Client: This site on arsenate reductase poses a mixed chemical problem: a helix displays hydrophobic side chains between an arginine at one end and glutamates at the other. What should an antibody Fv put against it?

The target sequence: MKAKIYYNGDCGTCRNTLAILMEAGYEPELVNYLQDTPSEKELAALLDQMGLEPREAMRAKESIYKELNLDNPDLSREELIAAMVANPVLIQRPIVVTDKGAAICRPPETVRNLF

The starting Fv: VH: EVQLQQSGPELVKPGASVKMSCKASGYTFTDSHMHWVKQKPGQGLEWIGYIFPKNDKTKYNEKFKGKATLTSDKSSSTAYMELSSLTSEDSAVYYCARGYAMDYWGQGTLVTVSA VL: DIVMTQSPATLSVTPGDRVSLSCRASQSVEVLLHWYRQKSHESPRLLIKYAELRESGIPSRFSGSGSGSDFTLSINSVEPEDVGVYYCQNTLNSIATFGSGTKLEIK

Structure prediction before any mutation:
């Protein structure tokens, strides 16, 4: 069974989500998004597939979030997505894609909604 | 609880075939891959291959292609391994193990190939 | 093919020692690395999965670390029951490869 997971190897939620995927019989493609960052077009498509606005997929606790003033309501969707691609630490993980949909899996057990 | 019960020891002659079983209980048989592992006396662990009972997909270590054949029976929750054209090099304990992380192992099936 | 190299081959320790077992992959396996202990005449037992996730029922003295190609299994304070052979295993590309093992002995 095919899936894709955008993950960070140092993230416990990512490791637990990956474990659930593997044990359920998936053979996921692993994307280390910090090294192989999706393009702006790809990230936009992921957000649409998840039904999420850009800020809903951001890690607001990262220092770069405040440095770039990403709470500013005048920032366009395109500007927020560009910031995420330029600063991939902003991207909330893990993001899992199956033939049933895409989601941020926090907590890890929510990945089962994509089975 | 999860159990993998393997068939009993086999004493067989060179050139023959043997088919052993691994009966699973305590979980949904079709939800996890079943792996097979060889261990010669006093030696390490060697992966043979897996079967995914949900769709009967198999994958083999190249060393065991043509030697081992993996099948499953969903109705009895049982995985099978057949070893063909036996030689003394096939004398070993053979384990079944659940999942990629192999969180449960059978007790092993001893195969002794003796003239 | 990915080669898994374990070191040392044998480790003789005193109960209470802190020990580290090394596992090195010939190429990156990401976090797809698992650790097992096999006691004499027993089936292997999963200790650590996905490099650092301790399996349920495994004592907290066991921990795993690493990602990519270099991995470590640590035992904080060795107990006599920890005697056995420790294997690492990668599962990259749905292929499983075991290391040659580290034998842990008590002096």
């Amino acid at each position: 069974m095919k899936a894709k997971i955008y993950y960070n190897g140092d993230c416990g939620t990512c490791r637990n989500t990956l474990a659930i995927l593997m044990e359920a019989g998936y053979e996921p493609e692993l994307v280390n998004y910090l090294q192989d960052t999706p393009s702006e077009k790809e990230l936009a498509a992921l957000l649409d597939q998840m039904g999420l606005e850009p800020r809903e997929a951001m890690r607001a606790k990262e220092s770069i979030y405040k440095e770039l003033n990403l709470d500013n309501p005048d920032l366009s969707r395109e500007e927020l997505i560009a910031a995420m691609v330029a600063n991939p630490v902003l991207i909330q993980r893990p993001i899992v894609v199956t033939d049933k949909g895409a989601a941020i899996c926090r907590p890890p057990e929510t990945v089962r909604n994509l089975f | 609880e999860v159990q993998l019960q393997q068939s009993g020891p086999e004493l067989v002659k060179p050139g023959a075939s043997v088919k052993m079983s691994c009966k699973a209980s305590g979980y949904t048989f079709t939800d996890s891959h079943m792996h097979w592992v060889k261990q010669k006396p006093g030696q390490g662990l060697e992966w043979i291959g897996y079967i995914f009972p949900k769709n009967d997909k198999t994958k083999y270590n190249e060393k065991f292609k043509g030697k081992a054949t993996l099948t499953s029976d969903k109705s009895s929750s049982t995985a099978y391994m057949e070893l063909s054209s036996l030689t003394s090099e096939d004398s070993a304990v053979y384990y079944c193990a659940r999942g990629y992380a192999m969180d449960y192992w059978g007790q092993g099936t001893l195969v002794t190939v003796s003239a | 093919d990915i080669v898994m190299t374990q070191s040392p081959a044998t480790l003789s320790v005193t109960p209470g020692d802190r020990v580290s077992l090394s596992c090195r992959a010939s190429q990156s396996v990401e976090v797809l690395l698992h650790w097992y202990r096999q006691k004499s005449h027993e089936s292997p037992r999963l200790l650590i999965k996905y490099a650092e996730l301790r399996e349920s029922g495994i004592p907290s003295r066991f921990s795993g670390s690493g990602s990519g190609s270099d991995f470590t299994l640590s035992i904080n304070s060795v107990e006599p029951e920890d005697v056995g052979v420790y294997y690492c295993q990668n599962t990259l590309n749905s292929i499983a490869t075991f290391g040659s093992g580290t034998k842990l002995e008590i002096k």

Consultant: All the structures and binding outcomes here are computed, not measured. HC and LC mark the binder's heavy and light chains, and other residues belong to the target. Numbering runs sequentially along each chain. Initially, LC E52 pairs with target R15 and HC K57 with E27, while LC Y50, LC L32 and HC Y100 cover the hydrophobic patch of L18, A19, M22 and L30. Each trial is built on and compared with the best design so far, the reference.

Client: How would you categorise HC K54Y: predicted to enhance affinity, reduce it or leave it alone?

Consultant: Predicted to reduce it. This CDR-H2 lysine only grazes target M1 and A24, and the tyrosine finds no lasting partner. Elsewhere, HC F52 gains contact with A24 and HC Y100 a backbone hydrogen bond to E23, but HC H33 leaves G25, HC Y50 loses its hydrogen bond to E27, and LC Y50 leaves M22. LC E52 also nears the like-charged D10, so the cost may be indirect.

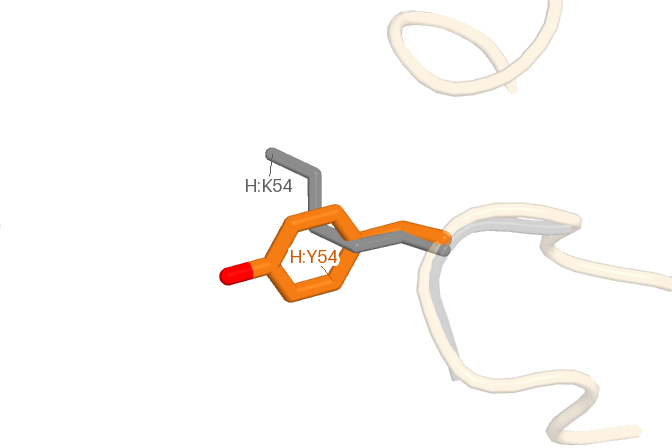
HC K54Y, with the old side chain gray and the new one orange; target residues, blue in close-ups, are too distant to appear here. These views use one predicted model apiece and draw its polar contacts as dashes; the text follows the consensus of the predictions, so the two can differ.

Client: Is LC L32W expected to strengthen the binder's hold?

Consultant: No, predicted binding gets much weaker. The CDR-L1 leucine rests against target L30. The variant cannot be placed reliably, so its contacts are unknown, but the indole may be too bulky for this part of the patch.

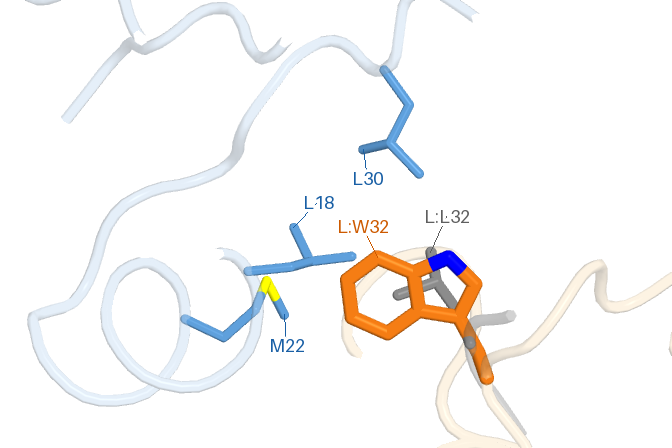
LC L32W with target L18, M22 and L30.

Client: Do LC L32V and LC Y50E together weaken modelled binding?

Consultant: Yes, the modelled loss is large. LC Y50, in CDR-L2, covers target L18, A19 and M22 and makes a backbone hydrogen bond to R15. No dependable pose emerges. Glutamate would put charge against a nonpolar surface, and valine might fall short of L30, but their effects cannot be separated.

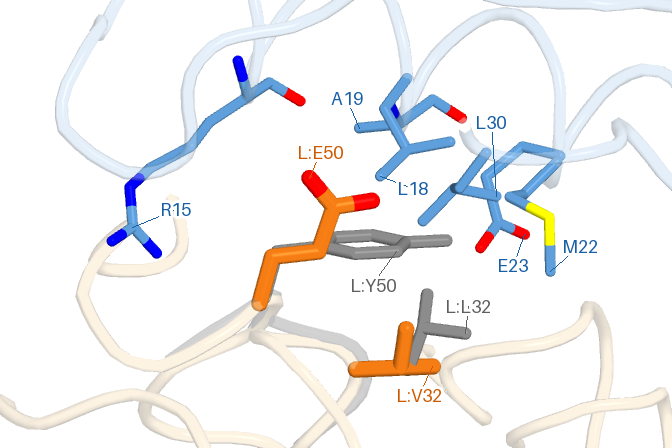
LC L32V and LC Y50E laid onto the reference pose, with target R15, L18, A19, M22 and L30.

Client: Would LC Y50D with LC E52Q make this a weaker binder in the predictions?

Consultant: Yes, it is predicted to be weaker. Aspartate removes the ring covering the helix, while glutamine removes the charge behind the salt bridge to target R15. Either could hurt, though the new contacts are uncertain.

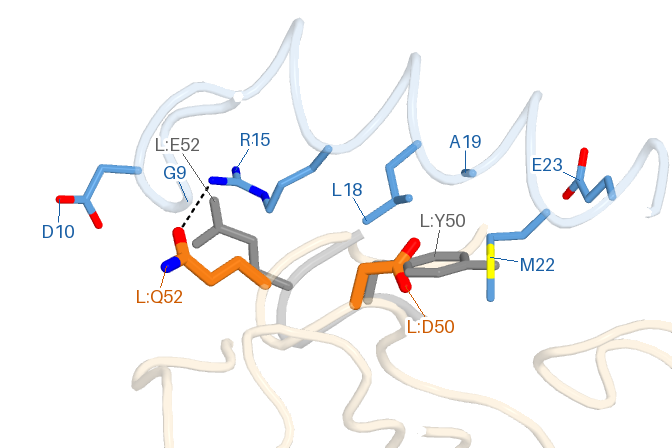
LC Y50D and LC E52Q with target D10, R15, L18, A19 and M22.

Client: After HC Y100F and LC E30S, should we expect the Fv to bind more or less avidly?

Consultant: Far less avidly, by prediction. In the reference, HC Y100 in CDR-H3 lies against target M22 and hydrogen-bonds to E27, while LC E30 hydrogen-bonds to Y7 and touches L30. The variant has no trustworthy pose; the missing tyrosine hydroxyl, serine's shorter reach or both could be responsible.

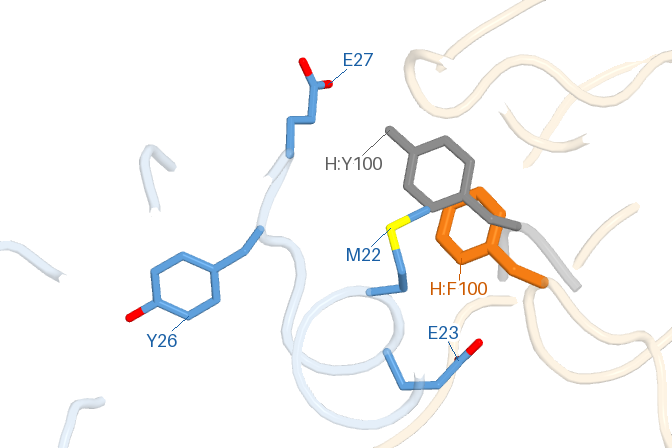
HC Y100F with target M22, E23, Y26 and E27.

Client: How does HC K54F plus HC Y100A stack up against the reference?

Consultant: Behind it on computed binding. HC K54 has little contact to lose, whereas alanine strips HC Y100 of the side chain that meets target M22. That seems the likelier cause, but no reliable structure supports it.

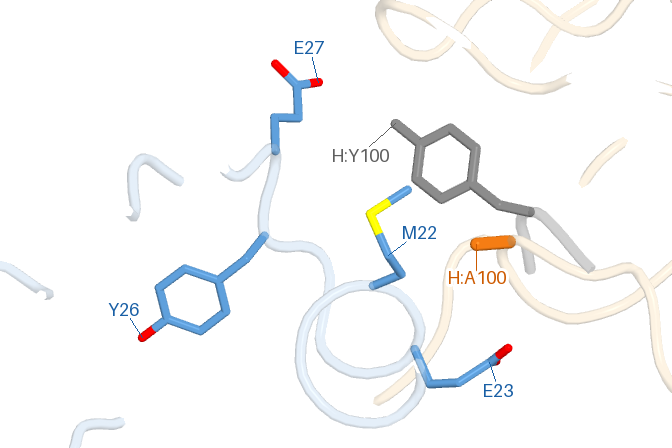
HC Y100A with target M22, E23, Y26 and E27.

Client: Which category do the predictions give LC E52D with LC A96G?

Consultant: Affinity-enhancing, as modelled, and both mutations enter the reference. The aspartate keeps the packing and salt bridge with target R15, and its shorter chain may cost less freedom to hold in place. LC position 96, in CDR-L3, has no persistent contact before or after. HC Y100 gains a backbone hydrogen bond to E23 and LC L32 reaches M22, while HC H33 loses its packing against G25 and HC Y50 its bond to E27. Neither mutation can take sole credit.

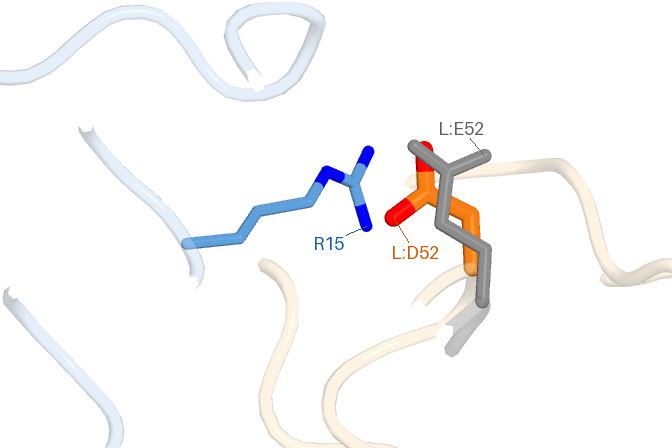
LC E52D with target R15.

Client: Does HC Y100T with LC L53V strengthen the predicted hold?

Consultant: No, it is predicted to weaken greatly. HC Y100 now sits against target M22 and E23, and LC L53 against R15 and N16. Both replacements are smaller and branch near the backbone, so they may not reach these partners. The variant's placement is unresolved.

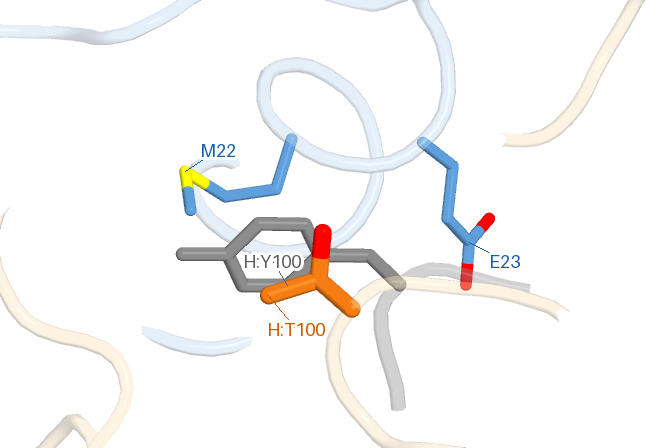
HC Y100T with target M22 and E23.

Client: Are HC H33Y and HC Y100R expected to weaken binding?

Consultant: Yes, a large loss is expected. HC H33, in CDR-H1, only brushes target M22, E23 and G25. Arginine might seem suited to the nearby glutamates, but it gives up the aromatic face against M22, and the new tyrosine could crowd the interface. Without a credible pose, both ideas remain conjecture.

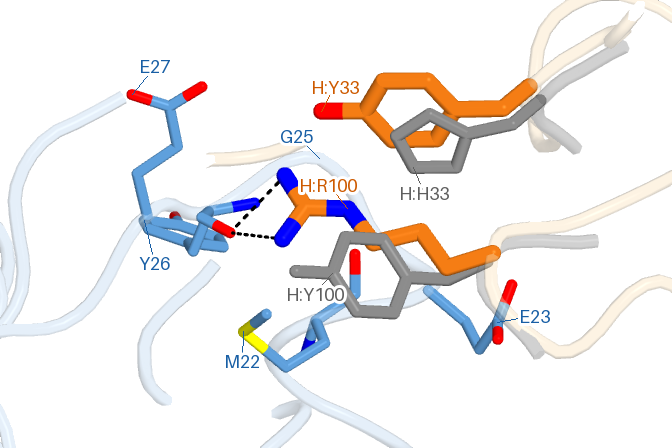
HC H33Y and HC Y100R with target M22, E23, G25 and E27.

Client: Does LC V31K make the modelled Fv a weaker binder?

Consultant: Yes, much weaker in the model. This CDR-L1 valine nestles against target Y7, G9 and R15. Lysine would bring a long, positive side chain close to the arginine, so crowding or repulsion is plausible, although no clear binding arrangement emerges.

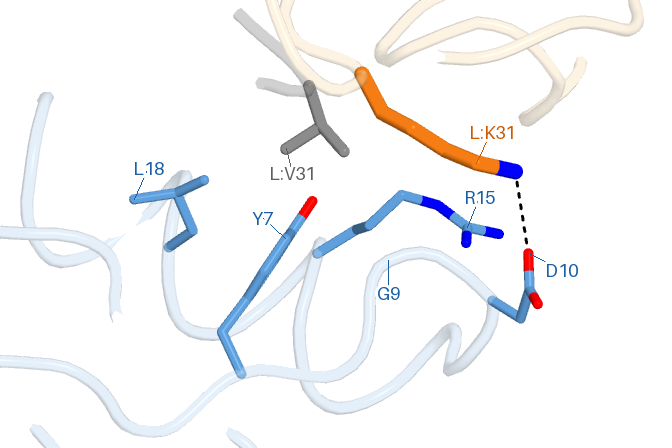
LC V31K with target Y7, G9, D10, R15 and L18.

Client: After LC A51G, is predicted binding more or less avid?

Consultant: More avid, the prediction suggests, and the mutation is carried forward. The CDR-L2 alanine has no stable target contact, and glycine only skims R15. However, LC G66 in the framework gains a backbone hydrogen bond to R15, and HC Y50 regains its bond to E27. Removing the methyl group may let the light chain settle around the arginine.

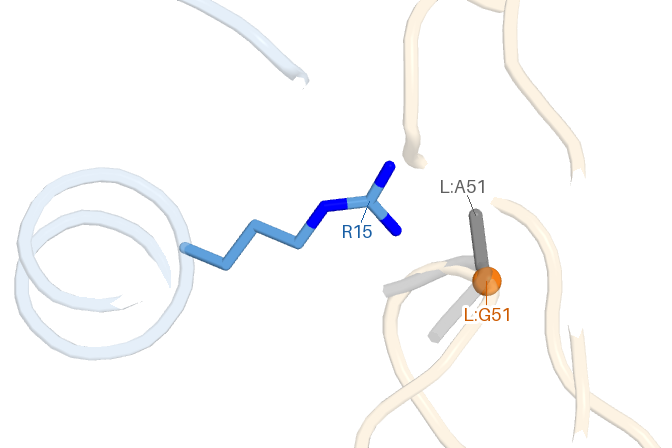
LC A51G with target R15.

Client: Where does HC K57N with HC T58I stand against the reference?

Consultant: Ahead on predicted binding, so it becomes the new reference. In CDR-H2, the lysine's salt bridge to target E27 gives way to an asparagine hydrogen bond, and HC Y50 loses its own bond to E27. HC position 58 makes no sustained contact either way. A neutral donor seems sufficient here, but the contacts do not explain the gain or show which mutation supplies it.

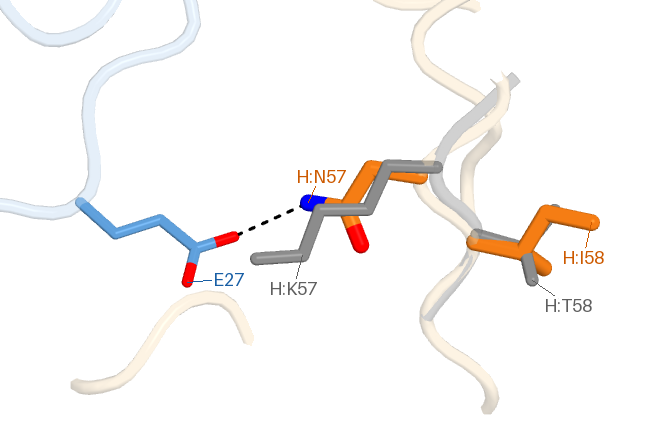
HC K57N and HC T58I with target E27.

Client: How would you categorise the computed effect of HC Y50D with LC Y50F?

Consultant: Roughly affinity-neutral, as computed, so the reference stays. HC Y50 is only marginally in touch with target E27, and the aspartate has no steady partner. LC F50 keeps the backbone bond to R15 and the packing against A19 and M22, and adds L18, while LC L32 picks up M22. The LC ring probably matters more than its hydroxyl, unless the two mutations offset each other.

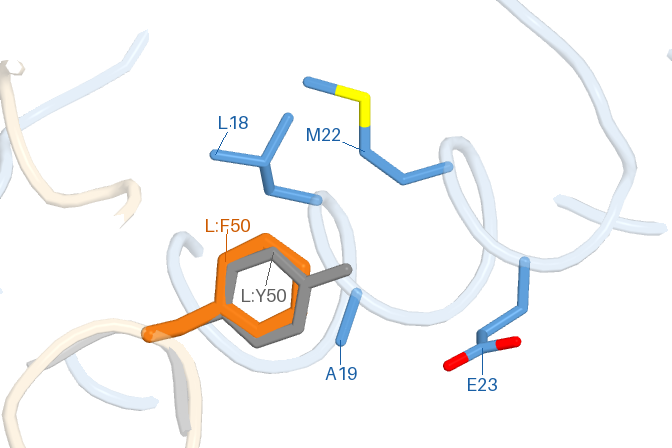
LC Y50F with target L18, A19, M22 and E23.

Client: Is HC Y100F alone predicted to strengthen the hold?

Consultant: No, predicted binding gets far weaker. Phenylalanine keeps contact with target M22 and the backbone bond to E23, but no longer packs against E23. Hydrogen bonds from HC A101 to E23 and HC N57 to E27 disappear, and LC Y50 leaves M22, although LC L32 gains L18. Only a hydroxyl is removed, so it may help seat the ring and the surrounding interface.

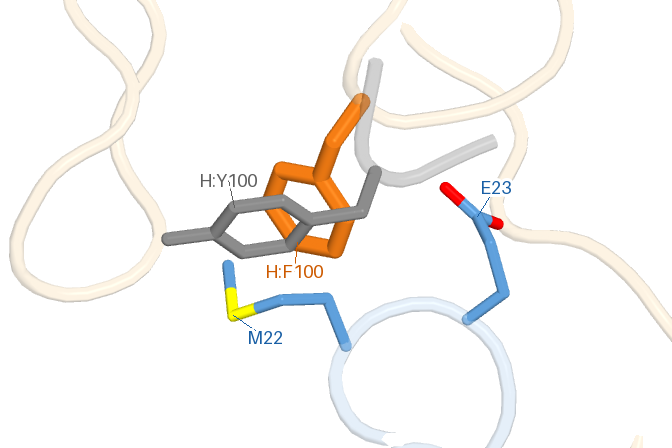
HC Y100F with target M22 and E23.

Client: Does HC Y100F combined with LC L32I weaken computed binding?

Consultant: Yes, the computed drop is again large. The isoleucine packs against target L18, M22 and L30, where leucine merely grazes L18 and L30. LC Y50 also gains L18, and LC S94 bonds to E27. Yet the same E23 packing and the HC A101 and HC N57 bonds are lost, and HC F52 leaves G25. Extra light-chain contact apparently cannot make up for the hydroxyl.

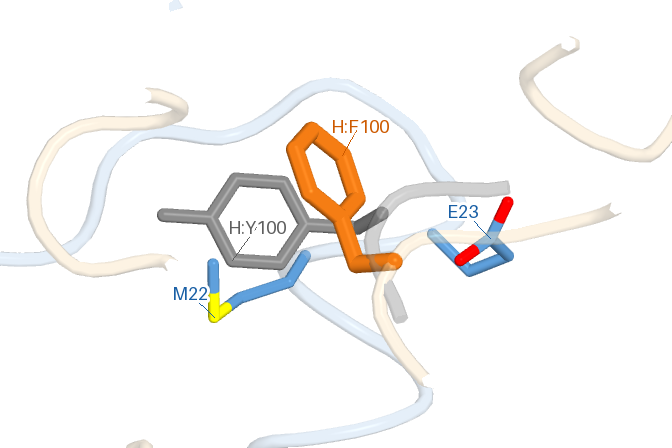
HC Y100F in the double mutant, with target M22 and E23.

Client: Would HC Y100T with LC D52R be expected to give a weaker binder?

Consultant: Yes, a far weaker one is expected. Threonine keeps the backbone bond to target E23 but loses the packing against M22 and E23. The arginine forms a salt bridge with D10, but sets a positive charge beside R15 in place of a negative one. The HC N57 and LC G66 hydrogen bonds also go, despite gains for LC Y50 at L18 and LC S94 at E27. Both mutations plausibly contribute.

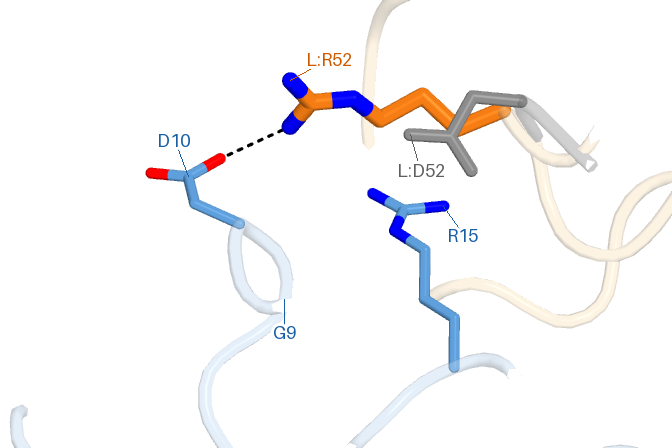
LC D52R with target G9, D10 and R15.

Client: After HC F52R and LC D52M, does the modelled Fv bind more or less avidly?

Consultant: Much less avidly, according to the model. HC F52 covers target A24 and G25, while arginine retains only G25. Methionine still lies against R15 but cannot form the salt bridge. HC N57 loses E27, though LC L32 gains M22 and LC Y50 gains L18. Lost charge pairing and lost aromatic packing are both candidate causes.

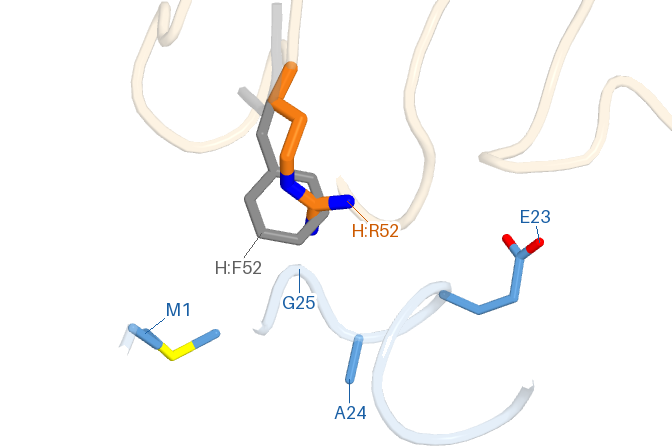
HC F52R with target M1, E23, A24 and G25.

Client: Which design comes out best overall?

Consultant: The one carrying LC E52D, LC A96G, LC A51G, HC K57N and HC T58I. It is predicted to bind far better than the start, with a confidently modelled interface.

Its sequence: VH: EVQLQQSGPELVKPGASVKMSCKASGYTFTDSHMHWVKQKPGQGLEWIGYIFPKNDNIKYNEKFKGKATLTSDKSSSTAYMELSSLTSEDSAVYYCARGYAMDYWGQGTLVTVSA VL: DIVMTQSPATLSVTPGDRVSLSCRASQSVEVLLHWYRQKSHESPRLLIKYGDLRESGIPSRFSGSGSGSDFTLSINSVEPEDVGVYYCQNTLNSIGTFGSGTKLEIK

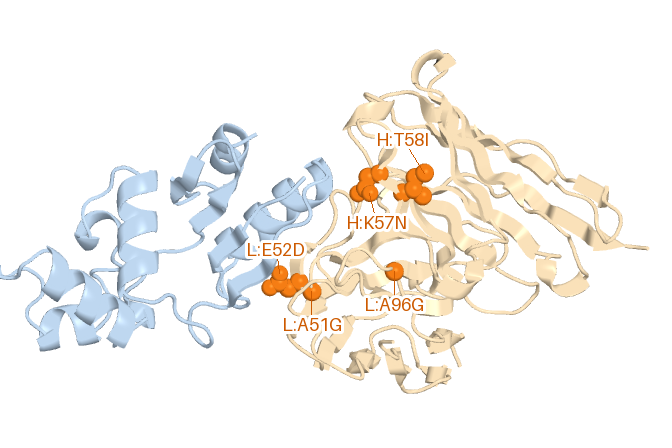
The whole final complex, with the target pale blue, the binder pale orange and side chains that differ from the start as orange spheres.

Client: So what does this target want from a binder?

Consultant: Around target R15, the predictions favor a short acid at LC 52, glycine at LC 51, packing from LC V31 and LC L53, and backbone bonds from LC Y50 and LC G66. Over A19 and M22 they favor an aromatic ring at LC 50, with LC E30 bonding to Y7 nearby. Against M22 and E23 they favor tyrosine specifically at HC 100, supported by a backbone bond from HC A101. HC F52 covers A24 and G25, while E27 takes a hydrogen bond from HC N57 and a salt bridge from HC K59.

They argue against lysine at LC 31, tryptophan at LC 32 and replacing HC Y100, even with phenylalanine. Less certainly, because those mutations come in pairs, they also disfavor an acid at LC 50 and a neutral or positive side chain at LC 52.